Shaping a minibinder for Ordospora frataxin

An arginine on a loop marks this site on frataxin from Ordospora, beside a helix that displays methionine, valine and leucine. The binder has 67 residues and three helices. All structures and outcomes here come from computation rather than laboratory measurement.

Target sequence: MKQETEGMVSKVLYHKLANNALEALSERLDDEFIDAEQDYKDGNLQVKIQDIGEYVFNKQPYTMQIWASSPVTGPRKFDINRDGWTDSRSGVSLQSYIDRELEQIKMKQKRTSNGQ

Starting binder: MDEDEDELYIEIEEALDGLSDEELIAVFFKFKEKAEEIDKKVSDEDIIAIFPEIVEEVRKEFREAAR

The two are predicted to dock like this:
Amino acid sequence: MKQETEGMVSKVLYHKLANNALEALSERLDDEFIDAEQDYKDGNLQVKIQDIGEYVFNKQPYTMQIWASSPVTGPRKFDINRDGWTDSRSGVSLQSYIDRELEQIKMKQKRTSNGQ
Amino acid sequence: MDEDEDELYIEIEEALDGLSDEELIAVFFKFKEKAEEIDKKVSDEDIIAIFPEIVEEVRKEFREAAR
Repeated sequence: MKQETEGMVSKVLYHKLANNALEALSERLDDEFIDAEQDYKDGNLQVKIQDIGEYVFNKQPYTMQIWASSPVTGPRKFDINRDGWTDSRSGVSLQSYIDRELEQIKMKQKRTSNGQ
Repeated sequence: MDEDEDELYIEIEEALDGLSDEELIAVFFKFKEKAEEIDKKVSDEDIIAIFPEIVEEVRKEFREAAR
């Protein structure tokens, strides 16, 4: 009884936070890459960026995490911490992670576009 | 039986309506800390009573921070 109620509270909070994070990622990546193809359903966000590859972000309720797969830097796992979503190994915030990913993509696109 | 769990789930979701991510995180950790502090004797009645108080405490803290 107590464990079921405590688990329910944590699960509701996790889903609200994770859904908010994926929605924010979707909006940000859509703003940054107008030609990217997005598919967002069932707690899974896929973003295909031309000449870069495919990002995947998905909810992992079992571990209360968000898992990210970057075509540039590989896999990451983010936990709920007091400062927000943070990388399980490095402690880097989800926001800083995305900032760094976008910088790398823009450098690759800059190199490609300057070939004209 | 399932109706009682659905009602509690809805009550929890409604209590969290309108909270920002920062408020939700604050509730998440305050709830965990309080549950651990009370030991393993916490009943459903205690959890139900504690949760709204934590949410209100977080709302007050964020209102005061916003001035």

Each design is compared with its parent, the best binder so far. Residues belong to the binder unless assigned to the target, frataxin.

Problem: What does L8I do in the first helix?

Solution: Predicted binding is essentially unchanged. Leu8 touches target Thr5 and Met8, while isoleucine keeps only the methionine contact, suggesting that the other is dispensable. The starting binder remains the parent.

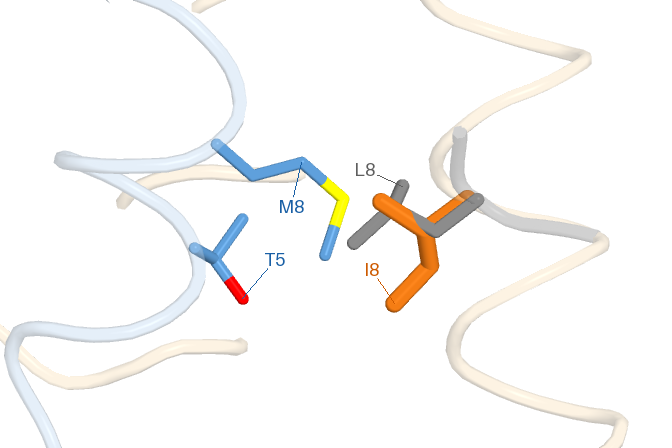
L8I beside target Thr5 and Met8, with the old side chain gray, the new one orange and target residues blue. These views use one predicted model apiece and draw its polar contacts as dashes; the text goes by what most predictions agree on, which may be fewer bonds.

Problem: How do F28I, D39Y, I47V and F51I fare together?

Solution: The design comes out behind in the prediction and is dropped. In the second helix, Phe28 lies against target Ser10, Leu13, Met64 and Ile80; isoleucine misses the serine and methionine. Val47 loses target Lys2, Ile51 keeps target Val9, and Tyr39 finds no steady partner. Thinner packing may explain the setback.

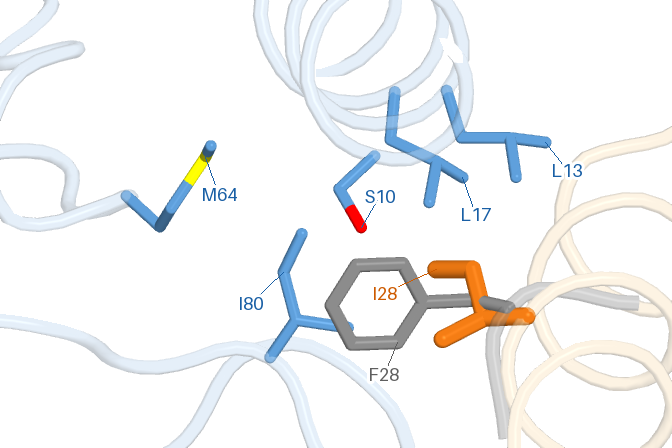
F28I with target Ser10, Leu13, Met64 and Ile80.

Problem: What follows from V42L, in the loop before the third helix?

Solution: Predicted binding improves, making this the parent. Val42 rests on target Lys2, whereas the longer leucine only grazes target Glu6. These contacts do not explain the gain.

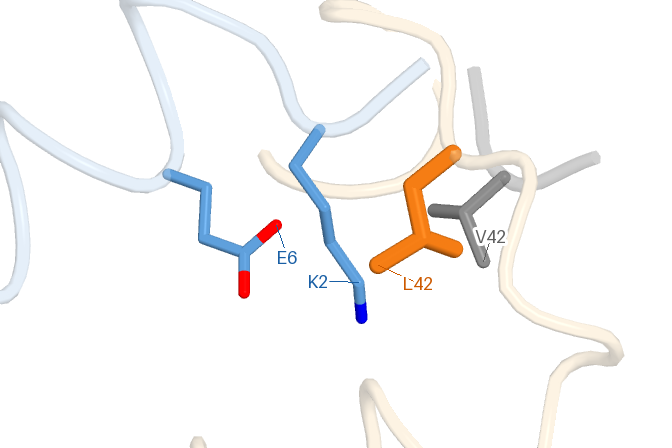
V42L near target Lys2 and Glu6.

Problem: What happens with Y9V, D21H, F29Y and D44H?

Solution: Binding is far less likely, by the model, so the parent stays. The histidines lose the hydrogen bonds from Asp21 to target Asn20 and from Asp44 to target Thr5. Tyr29 gains one to the backbone of target Ile80, and Val9 keeps tyrosine's partners. The lost bonds may contribute, but no replacement is tested alone.

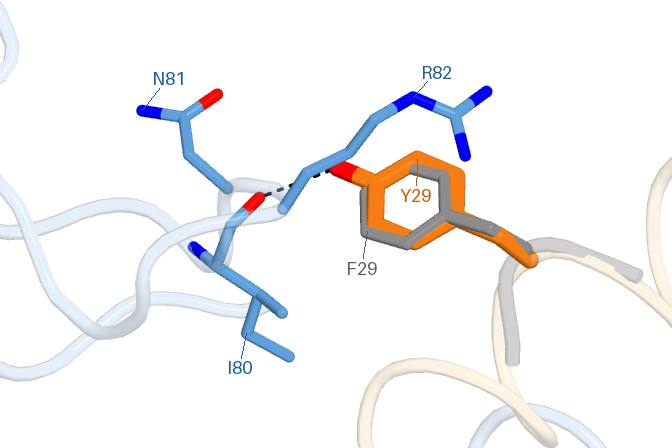
F29Y beside target Ile80, Asn81 and Arg82.

Problem: Does E22P, early in the second helix, matter?

Solution: The prediction stays level, and the parent stands. Neither side chain steadily contacts frataxin, and proline is often tolerated in a helix's first turn.

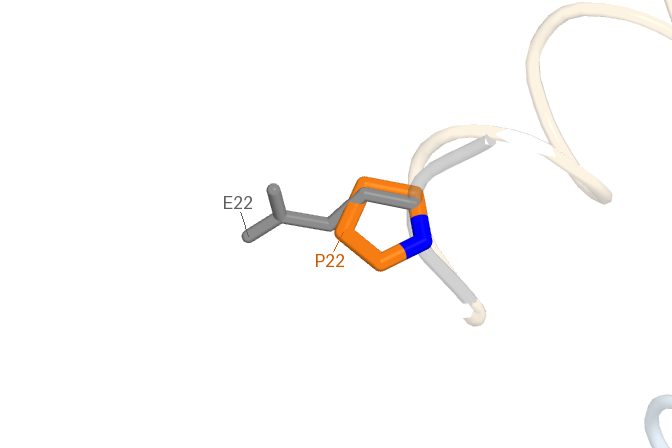
E22P, with no target residue close enough to draw.

Problem: Where do D4R, E5S, F28L and K30D leave the binder?

Solution: It comes out ahead in the prediction, and all four carry forward. Ser5 removes a negative charge near target Glu4. Asp30 forms a salt bridge with target Arg82, where lysine had no steady contact. Leu28 retains target Ser10, Leu13 and Met64, Ile25 picks up target Ile80, and Arg4 stays off the interface. Better charge matching is plausible, though the credit cannot be divided.

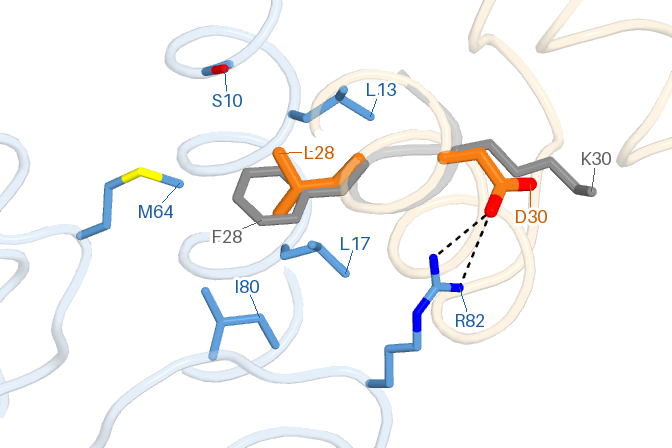
F28L and K30D with target Ser10, Leu13, Met64, Ile80 and Arg82.

Problem: What is the effect of L42F with I47L?

Solution: Predicted binding is sharply reduced, and both are discarded. Position 42 trades glancing contacts with target Gln3 and Glu6 for one with target Lys2. In the third helix, Leu47 meets target Thr5 as isoleucine does. Side-chain shape may matter, but the contacts leave so large a drop unexplained.

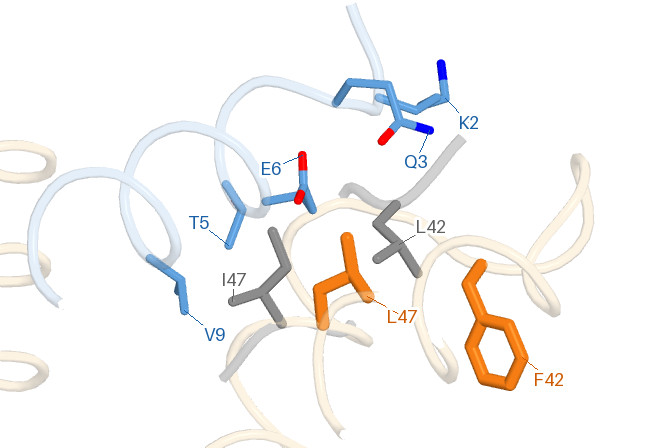
I47L and L42F among target Lys2, Gln3, Thr5 and Glu6.

Problem: How does the binder respond to two glutamates, Y9E and K41E?

Solution: It is about as likely to bind, by the model, and neither is kept. Tyr9 covers target Met8 and Val12, but glutamate reaches only the methionine. Loop position 41 shifts from target Gln3 to target Lys2.

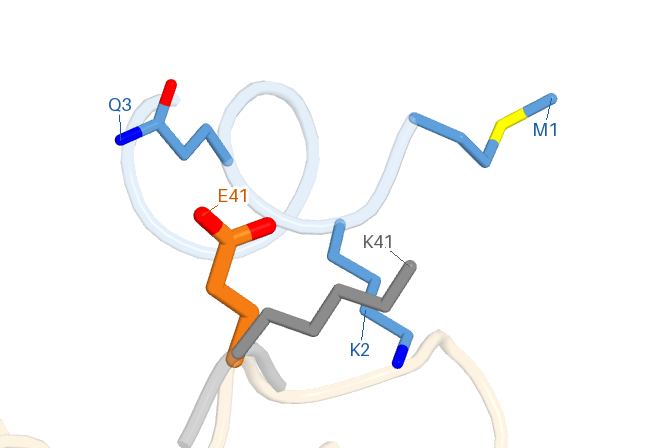
K41E near target Met1, Lys2 and Gln3.

Problem: What does F51V do in the third helix?

Solution: Predicted binding hardly moves, leaving the parent in place. Valine still reaches target Val9, so the aromatic ring seems unnecessary. Asp44 loses its hydrogen bond to target Thr5 without evident cost.

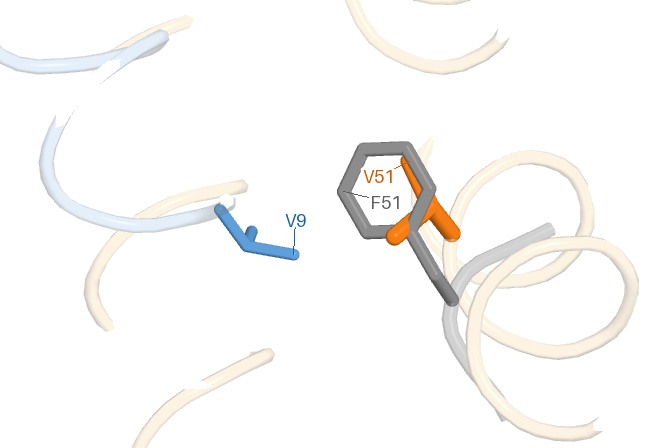
F51V beside target Val9.

Problem: What if K41E is paired with P52K?

Solution: This design comes out far ahead in the prediction and becomes the parent. Glu41 only brushes target Gln3, against which lysine rests, and position 52 has no steady target contact either way. Ile48, however, now meets target Thr5. Removing a proline may let the third helix settle differently, though P52K is never tested alone.

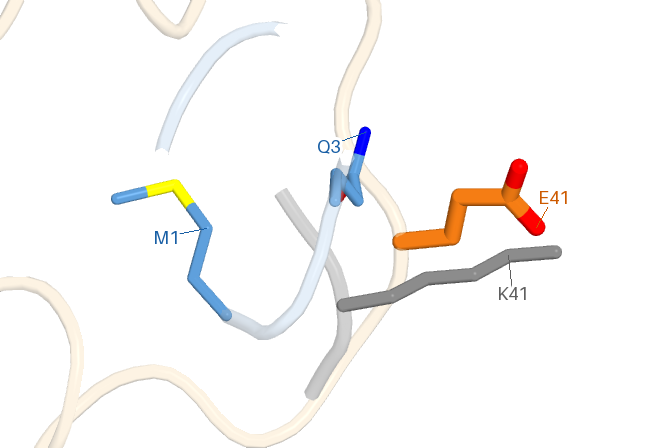
K41E near target Met1 and Gln3.

Problem: How do A35I and D44Q compare with this parent?

Solution: They draw level in the prediction and are set aside. Ile35 touches target Glu6 as alanine does. Gln44 exchanges the hydrogen bond to target Thr5 for simple packing, again suggesting that this bond is optional.

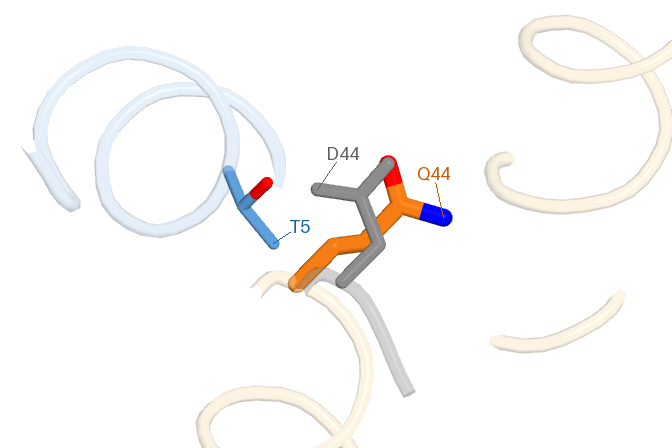
D44Q beside target Thr5.

Problem: What comes of combining Y9E, I25V, L28I and D30S?

Solution: Predicted binding is about the same, so the parent stays. Glu9 loses target Met8, Val25 loses target Ile80, Ile28 loses target Ser10 and Met64, and Ser30 gives up the salt bridge to target Arg82. The contacts do not explain this tolerance, which cautions against blaming Ile28 alone for the earlier setback.

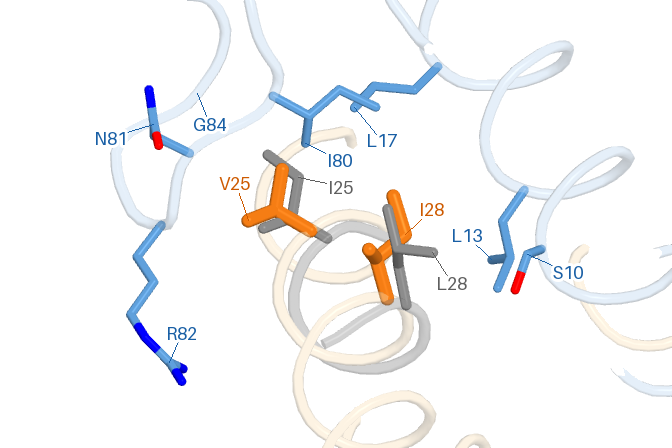
I25V and L28I with target Ser10, Leu13, Leu17, Ile80 and Arg82.

Problem: What do L24M and A35M do in the second helix?

Solution: They leave predicted binding much as it is, and neither is adopted. Met24 keeps leucine's contacts with target Leu13, Lys16 and Leu17, while Met35 keeps target Glu6. Both places appear to accommodate a longer, flexible side chain.

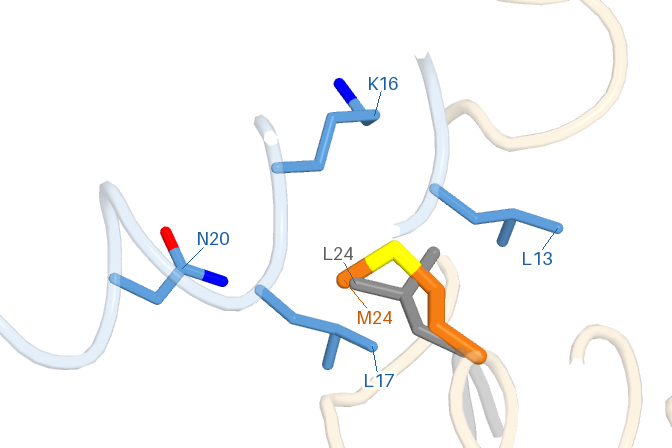
L24M beside target Leu13, Lys16, Leu17 and Asn20.

Problem: How does I25F fare alongside I47N?

Solution: The design is less likely to bind, by the model, and is dropped. Phe25 leaves target Arg82 and reaches target Gly84 and Trp85. Asn47 still touches target Thr5, but puts a polar amide in place of hydrocarbon. Either the ring's bulk or that polarity could be responsible.

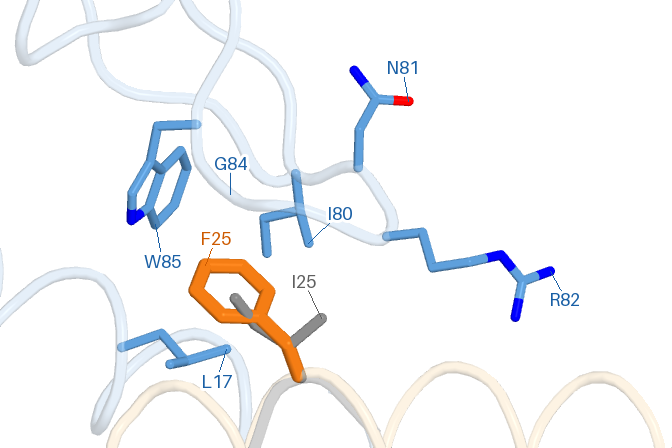
I25F with target Leu17, Ile80, Arg82, Gly84 and Trp85.

Problem: What results from V27M, D30Y, I38Y and I47M?

Solution: The design falls far behind in the prediction and goes no further. Tyr30 loses the bridge to target Arg82, and Phe29 slips off target Ile80. The methionines preserve contacts with target Leu13 and Thr5, while position 38 remains off the interface. Since losing that bridge is tolerated with Ser30, added bulk or a changed shape at position 47 may matter more.

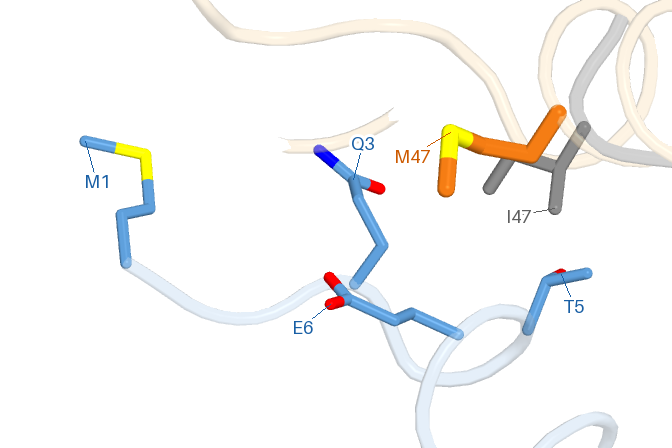
I47M near target Met1, Gln3, Thr5 and Glu6.

Problem: Where do L28A, F29L, E33R and I38V lead?

Solution: Predicted binding is reduced, and the parent stands. Ala28 keeps only target Leu13, and Leu29 loses target Ile80. The salt bridges from Glu33 and Asp30 to target Arg82 both disappear, while position 38 still has no steady partner. Lost packing and lost charge pairing could each contribute.

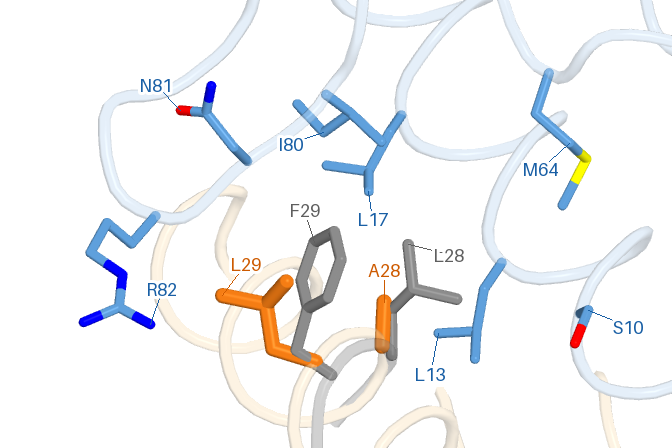
L28A and F29L with target Ser10, Leu13, Met64, Ile80 and Arg82.

Problem: Does L8M make a difference?

Solution: The prediction is effectively unchanged, so leucine stays. Methionine settles against target Met8, where Leu8 now only skims target Thr5 and Met8. Closer contact here seems to add little.

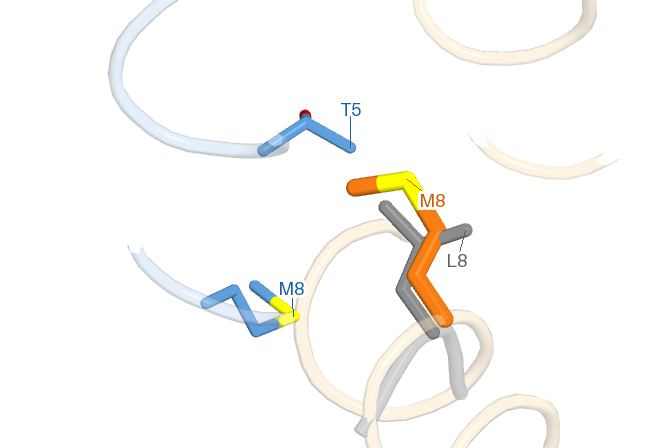
L8M beside target Thr5 and Met8.

Problem: What happens with A26K and K32R in the second helix?

Solution: Binding is about equally likely, by the model, and neither is retained. Lys26 brings a like charge near target Arg82, which alanine merely grazes. Arg32 lies against target Met64 more fully than lysine does. The effects may be small, or may cancel.

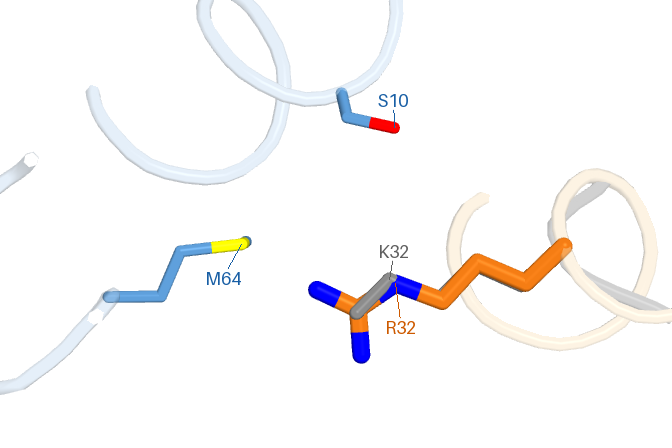
K32R near target Ser10 and Met64.

The best design overall carries D4R, E5S, F28L, K30D, K41E, V42L and P52K. It comes out far ahead of the start in the prediction, with a confidently modelled interface.

Final binder: MDERSDELYIEIEEALDGLSDEELIAVLFDFKEKAEEIDKELSDEDIIAIFKEIVEEVRKEFREAAR

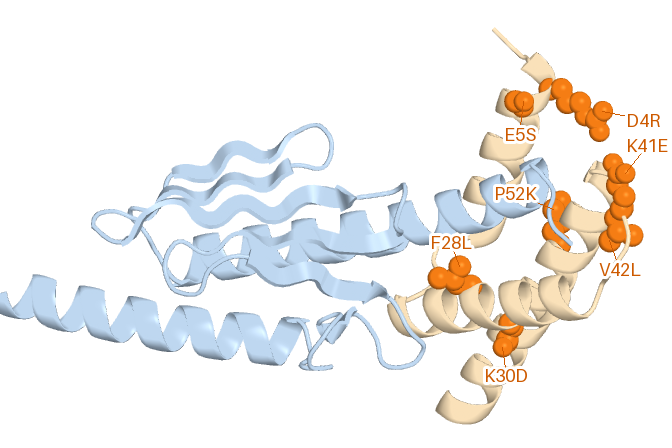
The final complex, with the target pale blue, the binder pale orange and side chains that differ from the start as orange spheres.

The predictions favor a broad hydrophobic face. Tyr9, Ile12 and Leu16 follow the target helix from Met8 to Lys16, while Leu24, Ile25, Val27, Leu28 and Phe29 cover target Leu13, Leu17, Met64 and Ile80. Phe31 and Phe51 meet target Val9, though valine also serves at 51. A medium-sized hydrophobic side chain appears to suit position 28. Among polar residues, Asp21 hydrogen-bonds to target Asn20, and Asp30 and Glu33 pair with target Arg82, although the Asp30 bridge appears dispensable.

They also favor leucine at 42, the Glu41 and Lys52 combination, and isoleucines at 47 and 48 against target Thr5. Every design replacing Ile47 falls behind, though always with other replacements present. By the model, it is safest to keep that isoleucine and to avoid histidines at both 21 and 44, or shrinking positions 28 and 29 while stripping target Arg82 of its acidic partners.